The target is a deacetylase sirtuin-type domain-containing protein from Syntrophorhabdaceae, possibly a single domain of it: MADNATDRTNIEHSETAQRYDRLRKSIPFIRKPNVLLLTCGISGTFPNEVPLILQMVKEFDAFNEGNDPWNEHDFGAFDFRGEMIFWKIDDHKGHEGYELVLTVMLASEY

The starting binder is a nanobody of 122 residues: QVQLVESGGGLVQAGGSLRLSCAASGLTVSDYFMGWFRQAPGKEREFVAAILKDGRTLYADSVKGRFTISRDNSKNTQYLQMNSLKPEDTAVYYCAADDPGGRGPGRGIEYWGQGTQVTVSS

Predicted starting complex, target first:
């Protein structure tokens, strides 16, 4: 039945979301082979607010069909002091020595 | 040569609607991050909405539920439908495009349009 293939896909997305949530919820304690990257725009625009921005990434839960259509929790965005902040998780699968890479950036840097 | 040309701005009363268009040439809109930013007098440019290469849509909190971004790949054009307009939406609106393959953040938006004025009167 088509439902079996759809169910397996939904299970894979749910497992991905849980794995990515575990990474994000572990801020600031992200260690090899995972990595947290901050862009120049974040550190340059908000040099004294990085801990607050990272806490907002950690606590993010505003997923919807528009911004998270596969329900994988691999991307999010929120307003911070007149700037739109994006975060994303990429799975490098061990390439270049990295598994998961969490990047935090300004929308204008995407 | 990339060119982004905005249209559809104008004067409208509060509660009214406008649709902005951004016609692109020199790039394919479905291959890019496509977005709208706005700048009100005396304020810094701020994010409004975006449609990502993979079809995700993003909105600033101040416009969620009132604005809808879309694209028409056959016309190589993106649109911003603006409903329930408020005087606070008064600004110059800029179309923006950036290469989603950029893994080196900090470069800023690559391409900008000339801007189109939206004025919402009370």
């Amino acid at each position: 039945m088509a439902d079996n293939a759809t169910d397996r896909t939904n299970i894979e997305h749910s497992e991905t979301a849980q794995r990515y949530d575990r990474l994000r919820k572990s801020i600031p304690f992200i260690r090899k082979p995972n990595v947290l990257l901050l862009t120049c725009g974040i550190s340059g625009t908000f040099p004294n607010e990085v801990p607050l921005i990272l806490q907002m990434v950690k606590e993010f839960d505003a997923f919807n069909e528009g911004n998270d259509p596969w329900n994988e929790h691999d991307f999010g965005a929120f307003d911070f002091r007149g700037e739109m902040i994006f975060w994303k998780i990429d799975d490098h699968k061990g390439h270049e020595g990295y598994e998961l890479v969490l990047t935090v950036m300004l929308a204008s840097e995407y | 040569q990339v060119q982004l040309v905005e249209s559809g701005g104008g004067l409208v009363q509060a509660g009214g609607s406008l649709r902005l268009s951004c016609a692109a040439s020199g790039l394919t809109v479905s291959d890019y991050f496509m977005g709208w930013f706005r700048q009100a007098p005396g304020k810094e440019r701020e994010f409004v909405a975006a449609i990502l290469k993979d079809g995700r849509t993003l909105y600033a909190d101040s416009v969620k539920g009132r604005f809808t971004i879309s694209r028409d790949n056959s016309k190589n054009t993106q649109y911003l439908q603006m409903n329930s307009l408020k005087p606070e939406d008064t600004a110059v609106y800029y179309c923006a495009a950036d290469d989603p393959g950029g893994r080196g953040p900090g470069r800023g938006i690559e391409y900008w349009g000339q801007g189109t004025q939206v004025t919402v009167s009370s």

All structures and binding outcomes here come from computation, and none has been measured. Residues are numbered sequentially along each chain, not by an antibody scheme.

The nanobody's CDR2 lies against the target's Gly66 to Phe75 stretch, while CDR1 and CDR2 both touch target Phe86 and the C-terminal Tyr110. CDR3 reaches target Thr103, Ser108 and Tyr110, and framework Phe37 and Phe47 rest on target Met84, Ala107 and Ser108. Each mutant is built from and compared with the best design so far, called the incumbent.

## Mutant 1

Binder Gly106, in CDR3, only grazes target Glu109. What happens with Gly106His?

Prediction: Computed binding goes down. The mutant has no reliable pose, so contacts cannot explain why, though this loop may not accommodate a ring here.

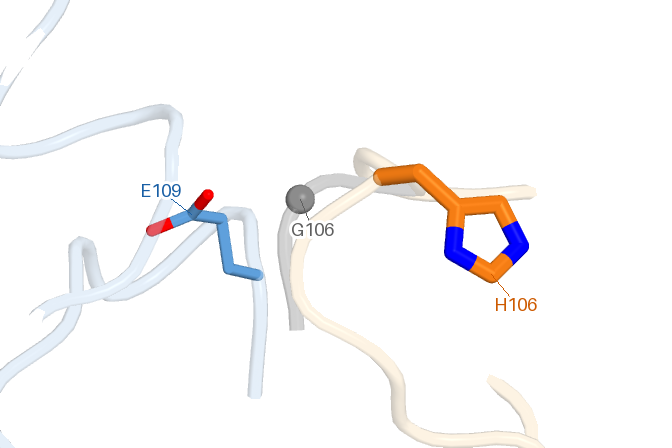
Gly106His beside target Glu109, with the old side chain gray, the new one orange and target residues blue. Each close-up shows one of several predicted models, with close polar atoms joined by dashes; the discussion ignores those that don't recur across predictions.

## Mutant 2

Binder Leu58 rests on target Asn67, Phe75 and Phe86, and binder Pro100 on target Tyr110. How do Leu58Phe, Pro100Gly and Gly106His fare together?

Prediction: Predicted affinity decreases sharply. No dependable pose emerges, and the loss cannot be assigned to one mutation.

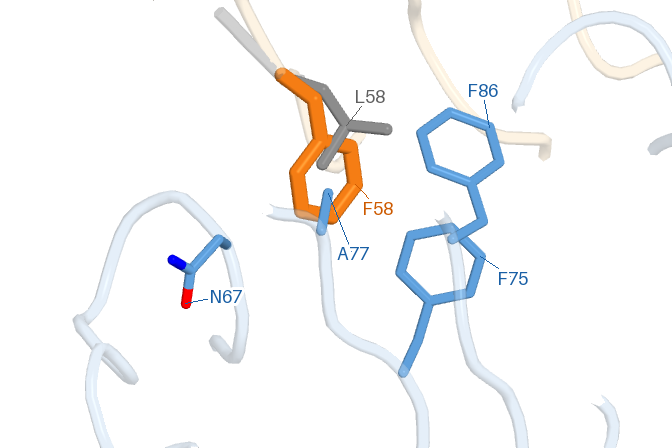
Leu58Phe with target Asn67, Phe75, Ala77 and Phe86.

## Mutant 3

Binder Lys53, in CDR2, has no lasting contact with the target. What does reversing its charge with Lys53Asp do?

Prediction: The mutation is computed to be unfavorable. The pose is uncertain and the cause unclear.

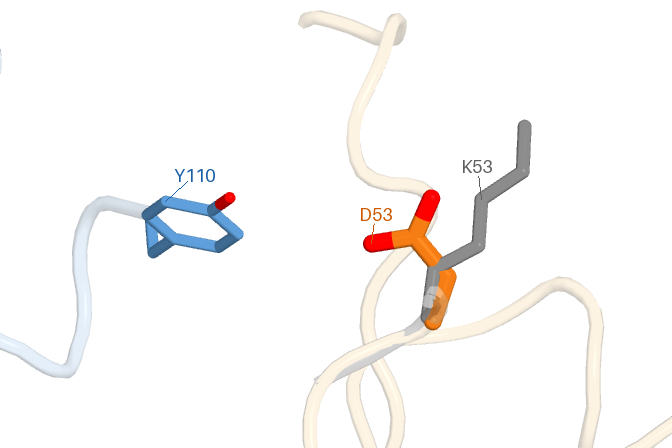
Lys53Asp near target Tyr110, overlaid on the incumbent's pose.

## Mutant 4

Binder Phe33, in CDR1, lies against target Phe86 and Tyr110. How does the larger ring of Phe33Trp suit this aromatic site?

Prediction: Computed binding goes down steeply, leaving no trustworthy pose. The indole may be too bulky for the space between the target's rings.

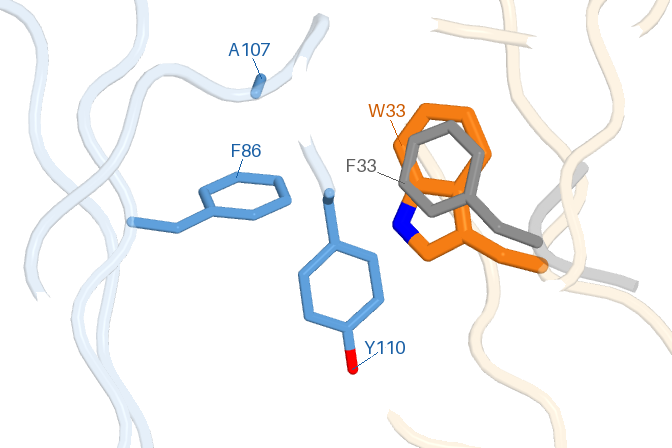
Phe33Trp with target Phe86, Ala107 and Tyr110.

## Mutant 5

Binder Pro100 leans on target Tyr110. What follows from Pro100Leu?

Prediction: There is a large decrease in predicted affinity, and the model cannot place the binder with confidence. Leucine may crowd the target's C-terminus or reshape CDR3.

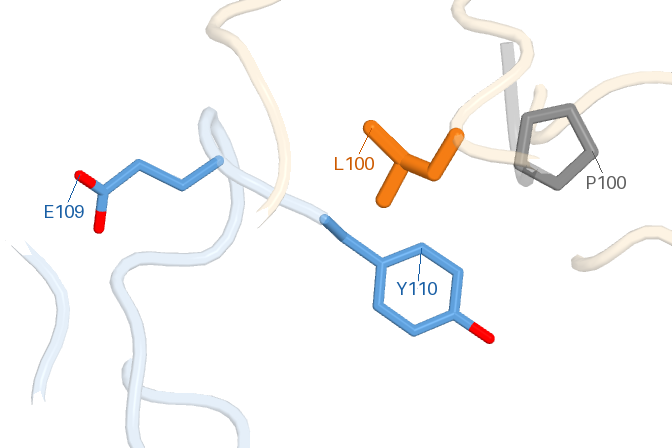
Pro100Leu beside target Glu109 and Tyr110.

## Mutant 6

Binder Lys53 and Arg103 make no stable target contacts, Asp98 brushes target Tyr110, and Pro100 rests on it. What comes of combining Lys53Asp, Asp98Asn, Pro100Gly and Arg103Leu?

Prediction: Computed binding goes up greatly, and all four mutations enter the new incumbent. Binder Asp53 hydrogen-bonds to target Tyr110 and Asn98 to that residue's backbone, while Gly100 hardly touches it. Binder Leu103 lies on target Asp90 and His92. The backbones of binder Gly102 and Gly104 gain hydrogen bonds to target Lys88, with Gly104 also reaching target Asp90.

Glycine's flexibility may let CDR3 settle closer, though no mutation can be credited individually. Lys53Asp was unfavorable alone, so its effect may depend on its partners.

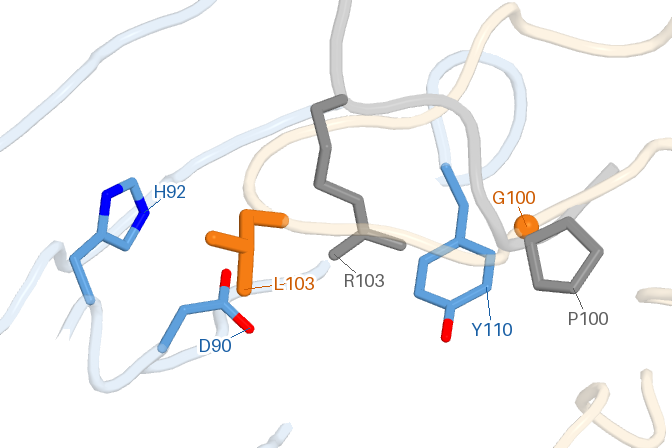
Arg103Leu and Pro100Gly with target Asp90, His92 and Tyr110, the old binder overlaid on the new pose.

## Mutant 7

Binder Leu52 touches both Phe75 and Tyr110 of the target. What is the effect of shortening it with Leu52Val?

Prediction: Predicted affinity decreases. Valine keeps target Tyr110 but no longer reaches Phe75, which probably costs hydrophobic burial in this setting.

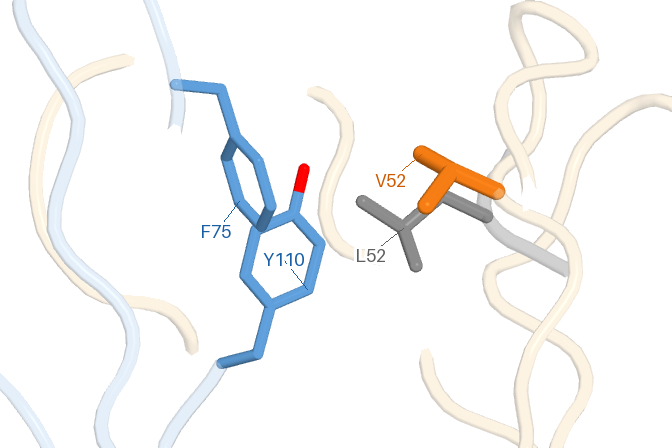
Leu52Val with target Phe75 and Tyr110.

## Mutant 8

Binder Arg56 forms a salt bridge with target Asp74, hydrogen-bonds to the Asn67 backbone, and lies along Asn67, Pro69 and Phe75. Binder Thr57 pairs backbones with target Gly66, Leu52 touches target Phe75 and Tyr110, and Arg107 skims that tyrosine. How does a mutant with Leu52Lys, Arg56Asn, Thr57Gly and Arg107Gln compare?

Prediction: The set is computed to be strongly unfavorable, with no reliable pose. Losing the salt bridge and putting a charge among aromatic rings are both plausible causes.

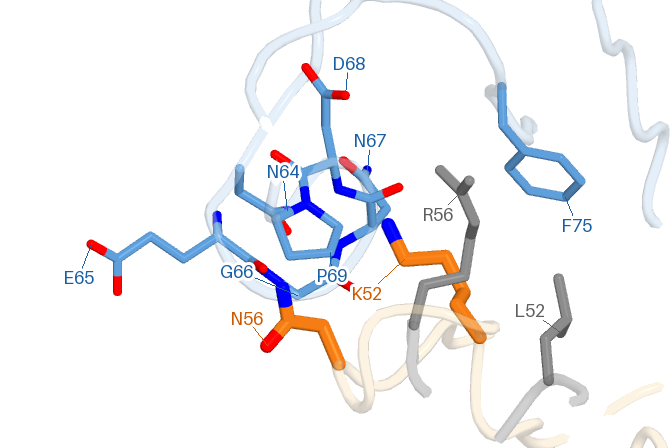
Arg56Asn and Leu52Lys with target Asn64 through Pro69 and Phe75, overlaid on the incumbent's pose.

## Mutant 9

Binder Leu58 sits on target Asn67, Phe75 and Phe86, and Leu103 on target Asp90 and His92. Binder Gly100 grazes target Tyr110, and Gly108 grazes target Ser108 through Tyr110. What do Leu58Phe, Gly100Ser, Leu103Thr and Gly108Ile do?

Prediction: Computed binding goes far down, and the pose is unresolved. Replacing two glycines could restrict CDR3, but their effect is not isolated.

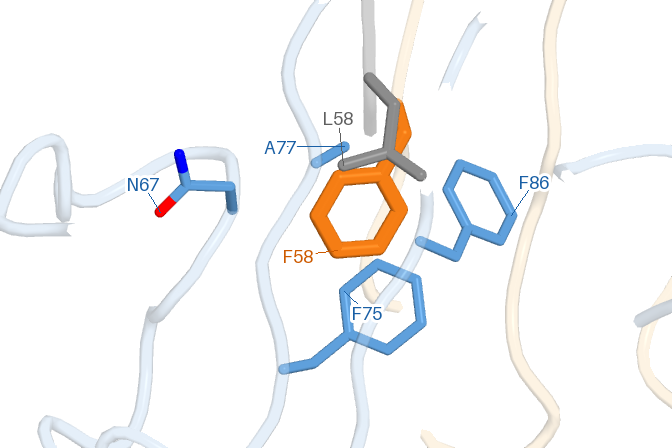
Leu58Phe among target Asn67, Phe75, Ala77 and Phe86.

## Mutant 10

Binder Arg56 pairs with target Asp74, Leu103 touches target Asp90 and His92, and Pro105 touches target Thr39 and Thr103. Where do Arg56Phe, Leu103Ile and Pro105Ala lead?

Prediction: Predicted affinity decreases greatly, without a dependable pose. Phenylalanine cannot supply arginine's polar bonds, which may be part of the reason.

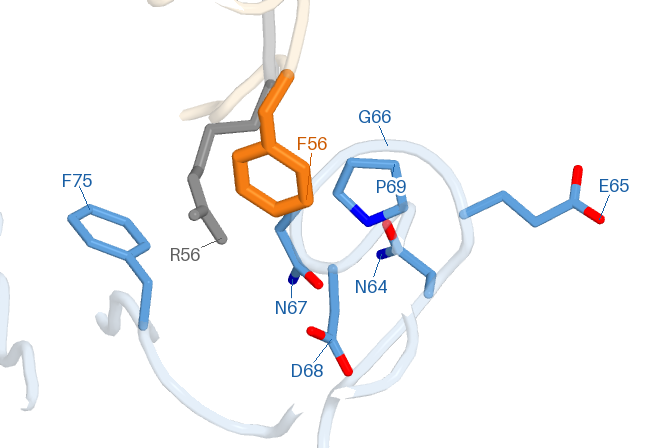
Arg56Phe with target Asn64 through Pro69 and Phe75, overlaid on the incumbent's pose.

## Mutant 11

Binder Leu52 and Leu58 both touch target Phe75, while the Gly104 backbone hydrogen-bonds to target Lys88 and Asp90. What results from Leu52Val, Leu58Phe and Gly104Tyr?

Prediction: The combination is computed to be favorable and becomes the incumbent. Binder Phe58 keeps leucine's contacts and adds target Gly76 and Ala77, while Val52 touches only target Tyr110. Binder Tyr104 trades the backbone bonds for packing on target His92 and a hydrogen bond to target Glu96. Binder Arg56 gains target Trp70, and binder Phe47 loses a contact with target Phe86.

Leu52Val was unfavorable alone, and Leu58Phe appeared in two losing mutants. The smaller valine may make room for the larger ring, or Tyr104 may carry the gain.

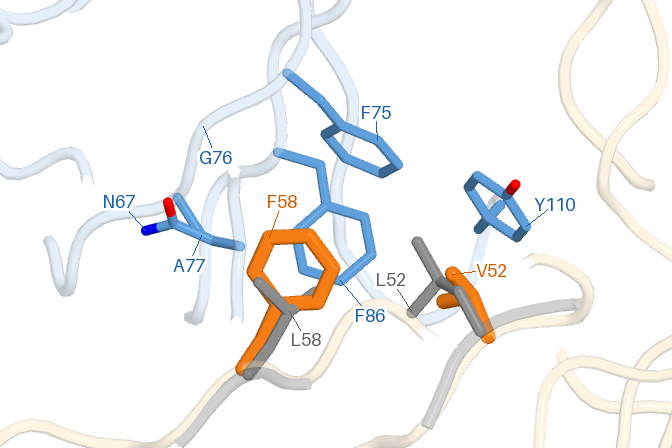
Leu58Phe and Leu52Val with target Asn67, Phe75, Gly76, Ala77, Phe86 and Tyr110.

## Mutant 12

Binder Val52 touches target Tyr110, Arg56 pairs with target Asp74, Thr57 bonds to target Gly66, and Tyr59 brushes target Asp79 and Met84. How does CDR2 respond to Val52Pro, Arg56Lys, Thr57Asp and Tyr59Phe?

Prediction: Computed binding goes down heavily, and no credible pose appears. Keeping a positive charge at binder position 56 is not enough here, though proline may also distort the loop.

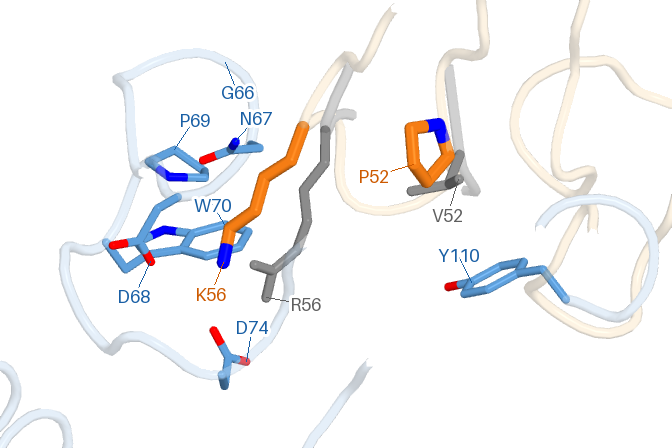
Arg56Lys and Val52Pro with target Gly66 through Trp70, Asp74 and Tyr110, overlaid on the incumbent's pose.

## Mutant 13

Binder Gly106 now makes backbone hydrogen bonds with target Glu109 and Tyr110. What does Gly106His do in this setting?

Prediction: Predicted affinity increases, and His106 joins the incumbent. It keeps the backbone pairing with target Glu109, hydrogen-bonds to the Tyr110 backbone and packs against both residues. Binder Asn98 gains a bond to the target's Ser108 backbone, and binder Pro105 now touches target Glu109.

The same mutation was unfavorable in the starting design. The intervening changes probably position CDR3 so that the ring has a surface to rest on.

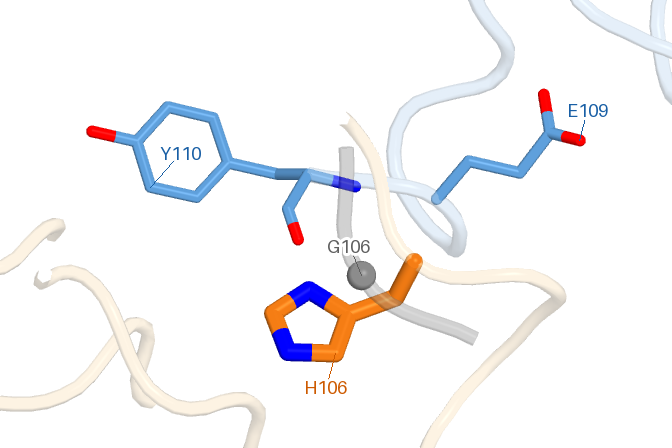
Gly106His with target Glu109 and Tyr110.

## Mutant 14

Binder Phe58 covers target Asn67, Phe75 through Ala77 and Phe86, and Tyr104 hydrogen-bonds to target Glu96. Binder Pro105 touches target Thr39, Thr103, Met105 and Glu109. What happens with Phe58Met, Tyr104Ser and Pro105Leu?

Prediction: Together they are computed to be very unfavorable, and the pose is uncertain. Losing two aromatic rings and proline's rigidity could each contribute.

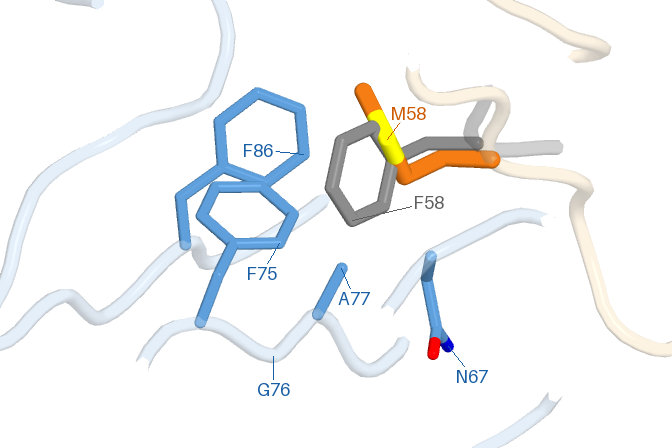
Phe58Met with target Asn67, Phe75, Gly76, Ala77 and Phe86.

## Mutant 15

Binder Asp53 bonds to target Tyr110, Arg56 pairs with target Asp74, and Pro105 sits by target Thr103. Binder Ile109 packs against target Ser108 and pairs with its backbone. How do Asp53Lys, Arg56Tyr, Pro105Val and Ile109Asp fare?

Prediction: Predicted affinity decreases steeply, and the nanobody adopts a different pose. Its Tyr56 lands on target Pro51 and Leu52 and its Val105 on target Leu36 and Leu37, while Lys53 and Asp109 find no steady partner. Removing several anchors at once probably undoes the original fit.

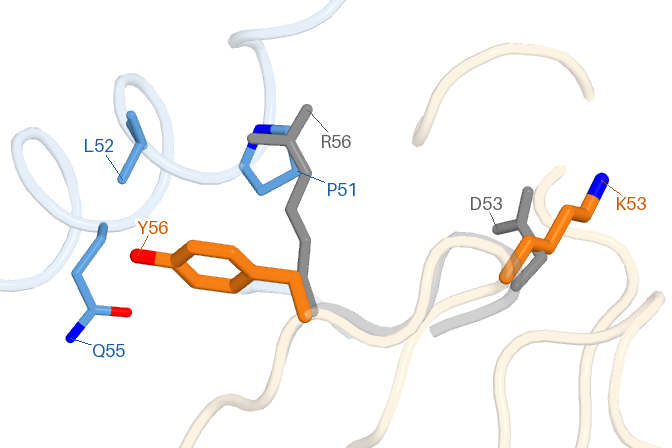
Arg56Tyr and Asp53Lys with target Pro51, Leu52 and Gln55, the old binder overlaid on the new pose.

## Mutant 16

Binder Phe33 rests on target Phe86 and Tyr110, Asp53 bonds to that tyrosine, and Arg56 grips the target loop from Asn67 to Asp74. What follows from Phe33His, Asp53Leu and Arg56Ala?

Prediction: Computed binding goes down sharply, with no reliable pose. Leucine and alanine cannot make the old side-chain hydrogen bonds, and histidine may be too polar for its site.

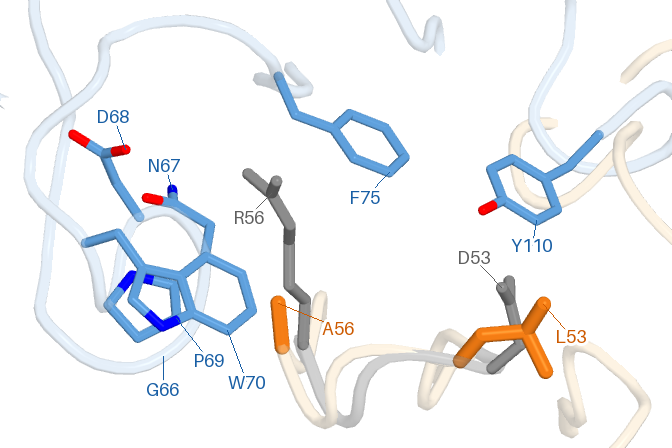
Arg56Ala and Asp53Leu with target Gly66 through Trp70, Phe75 and Tyr110, overlaid on the incumbent's pose.

## What the target asks of a binder

The best design overall is mutant 13: QVQLVESGGGLVQAGGSLRLSCAASGLTVSDYFMGWFRQAPGKEREFVAAIVDDGRTFYADSVKGRFTISRDNSKNTQYLQMNSLKPEDTAVYYCAANDGGGLYPHRGIEYWGQGTQVTVSS

It carries Leu52Val, Lys53Asp, Leu58Phe, Asp98Asn, Pro100Gly, Arg103Leu, Gly104Tyr and Gly106His. Its predicted binding is far stronger than the starting design's, and its interface is modelled with confidence.

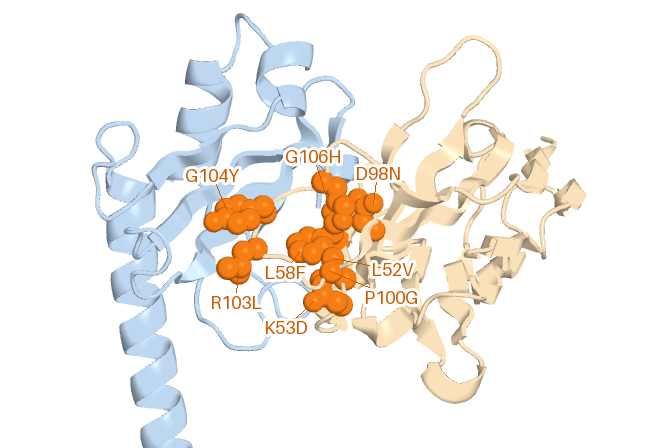
The final complex, with the target pale blue, the binder pale orange and side chains that differ from the start as orange spheres.

The predictions favor hydrophobic cover for target Phe75, Phe86 and Tyr110, supplied by binder Phe33, Val52 and Phe58. They also favor polar partners for the target's C-terminal end, namely binder Asp53, Asn98 and His106, with Ile109 pairing backbones with target Ser108. In CDR3, binder Tyr104 offers a hydrogen bond to target Glu96, and Pro105 fits against target Thr39, Thr103 and Met105.

Binder Arg56 suits the target's Asn67 to Asp74 loop by combining a long packing surface, a hydrogen bond and a salt bridge. Every mutant replacing it has much lower predicted affinity, although each carries other mutations too.

The predictions argue against tryptophan at binder position 33, leucine at 100, and valine at 52 without accompanying changes. They also favor retesting a mutation once its surroundings change, since histidine at 106 is computed to help only in the remodelled binder.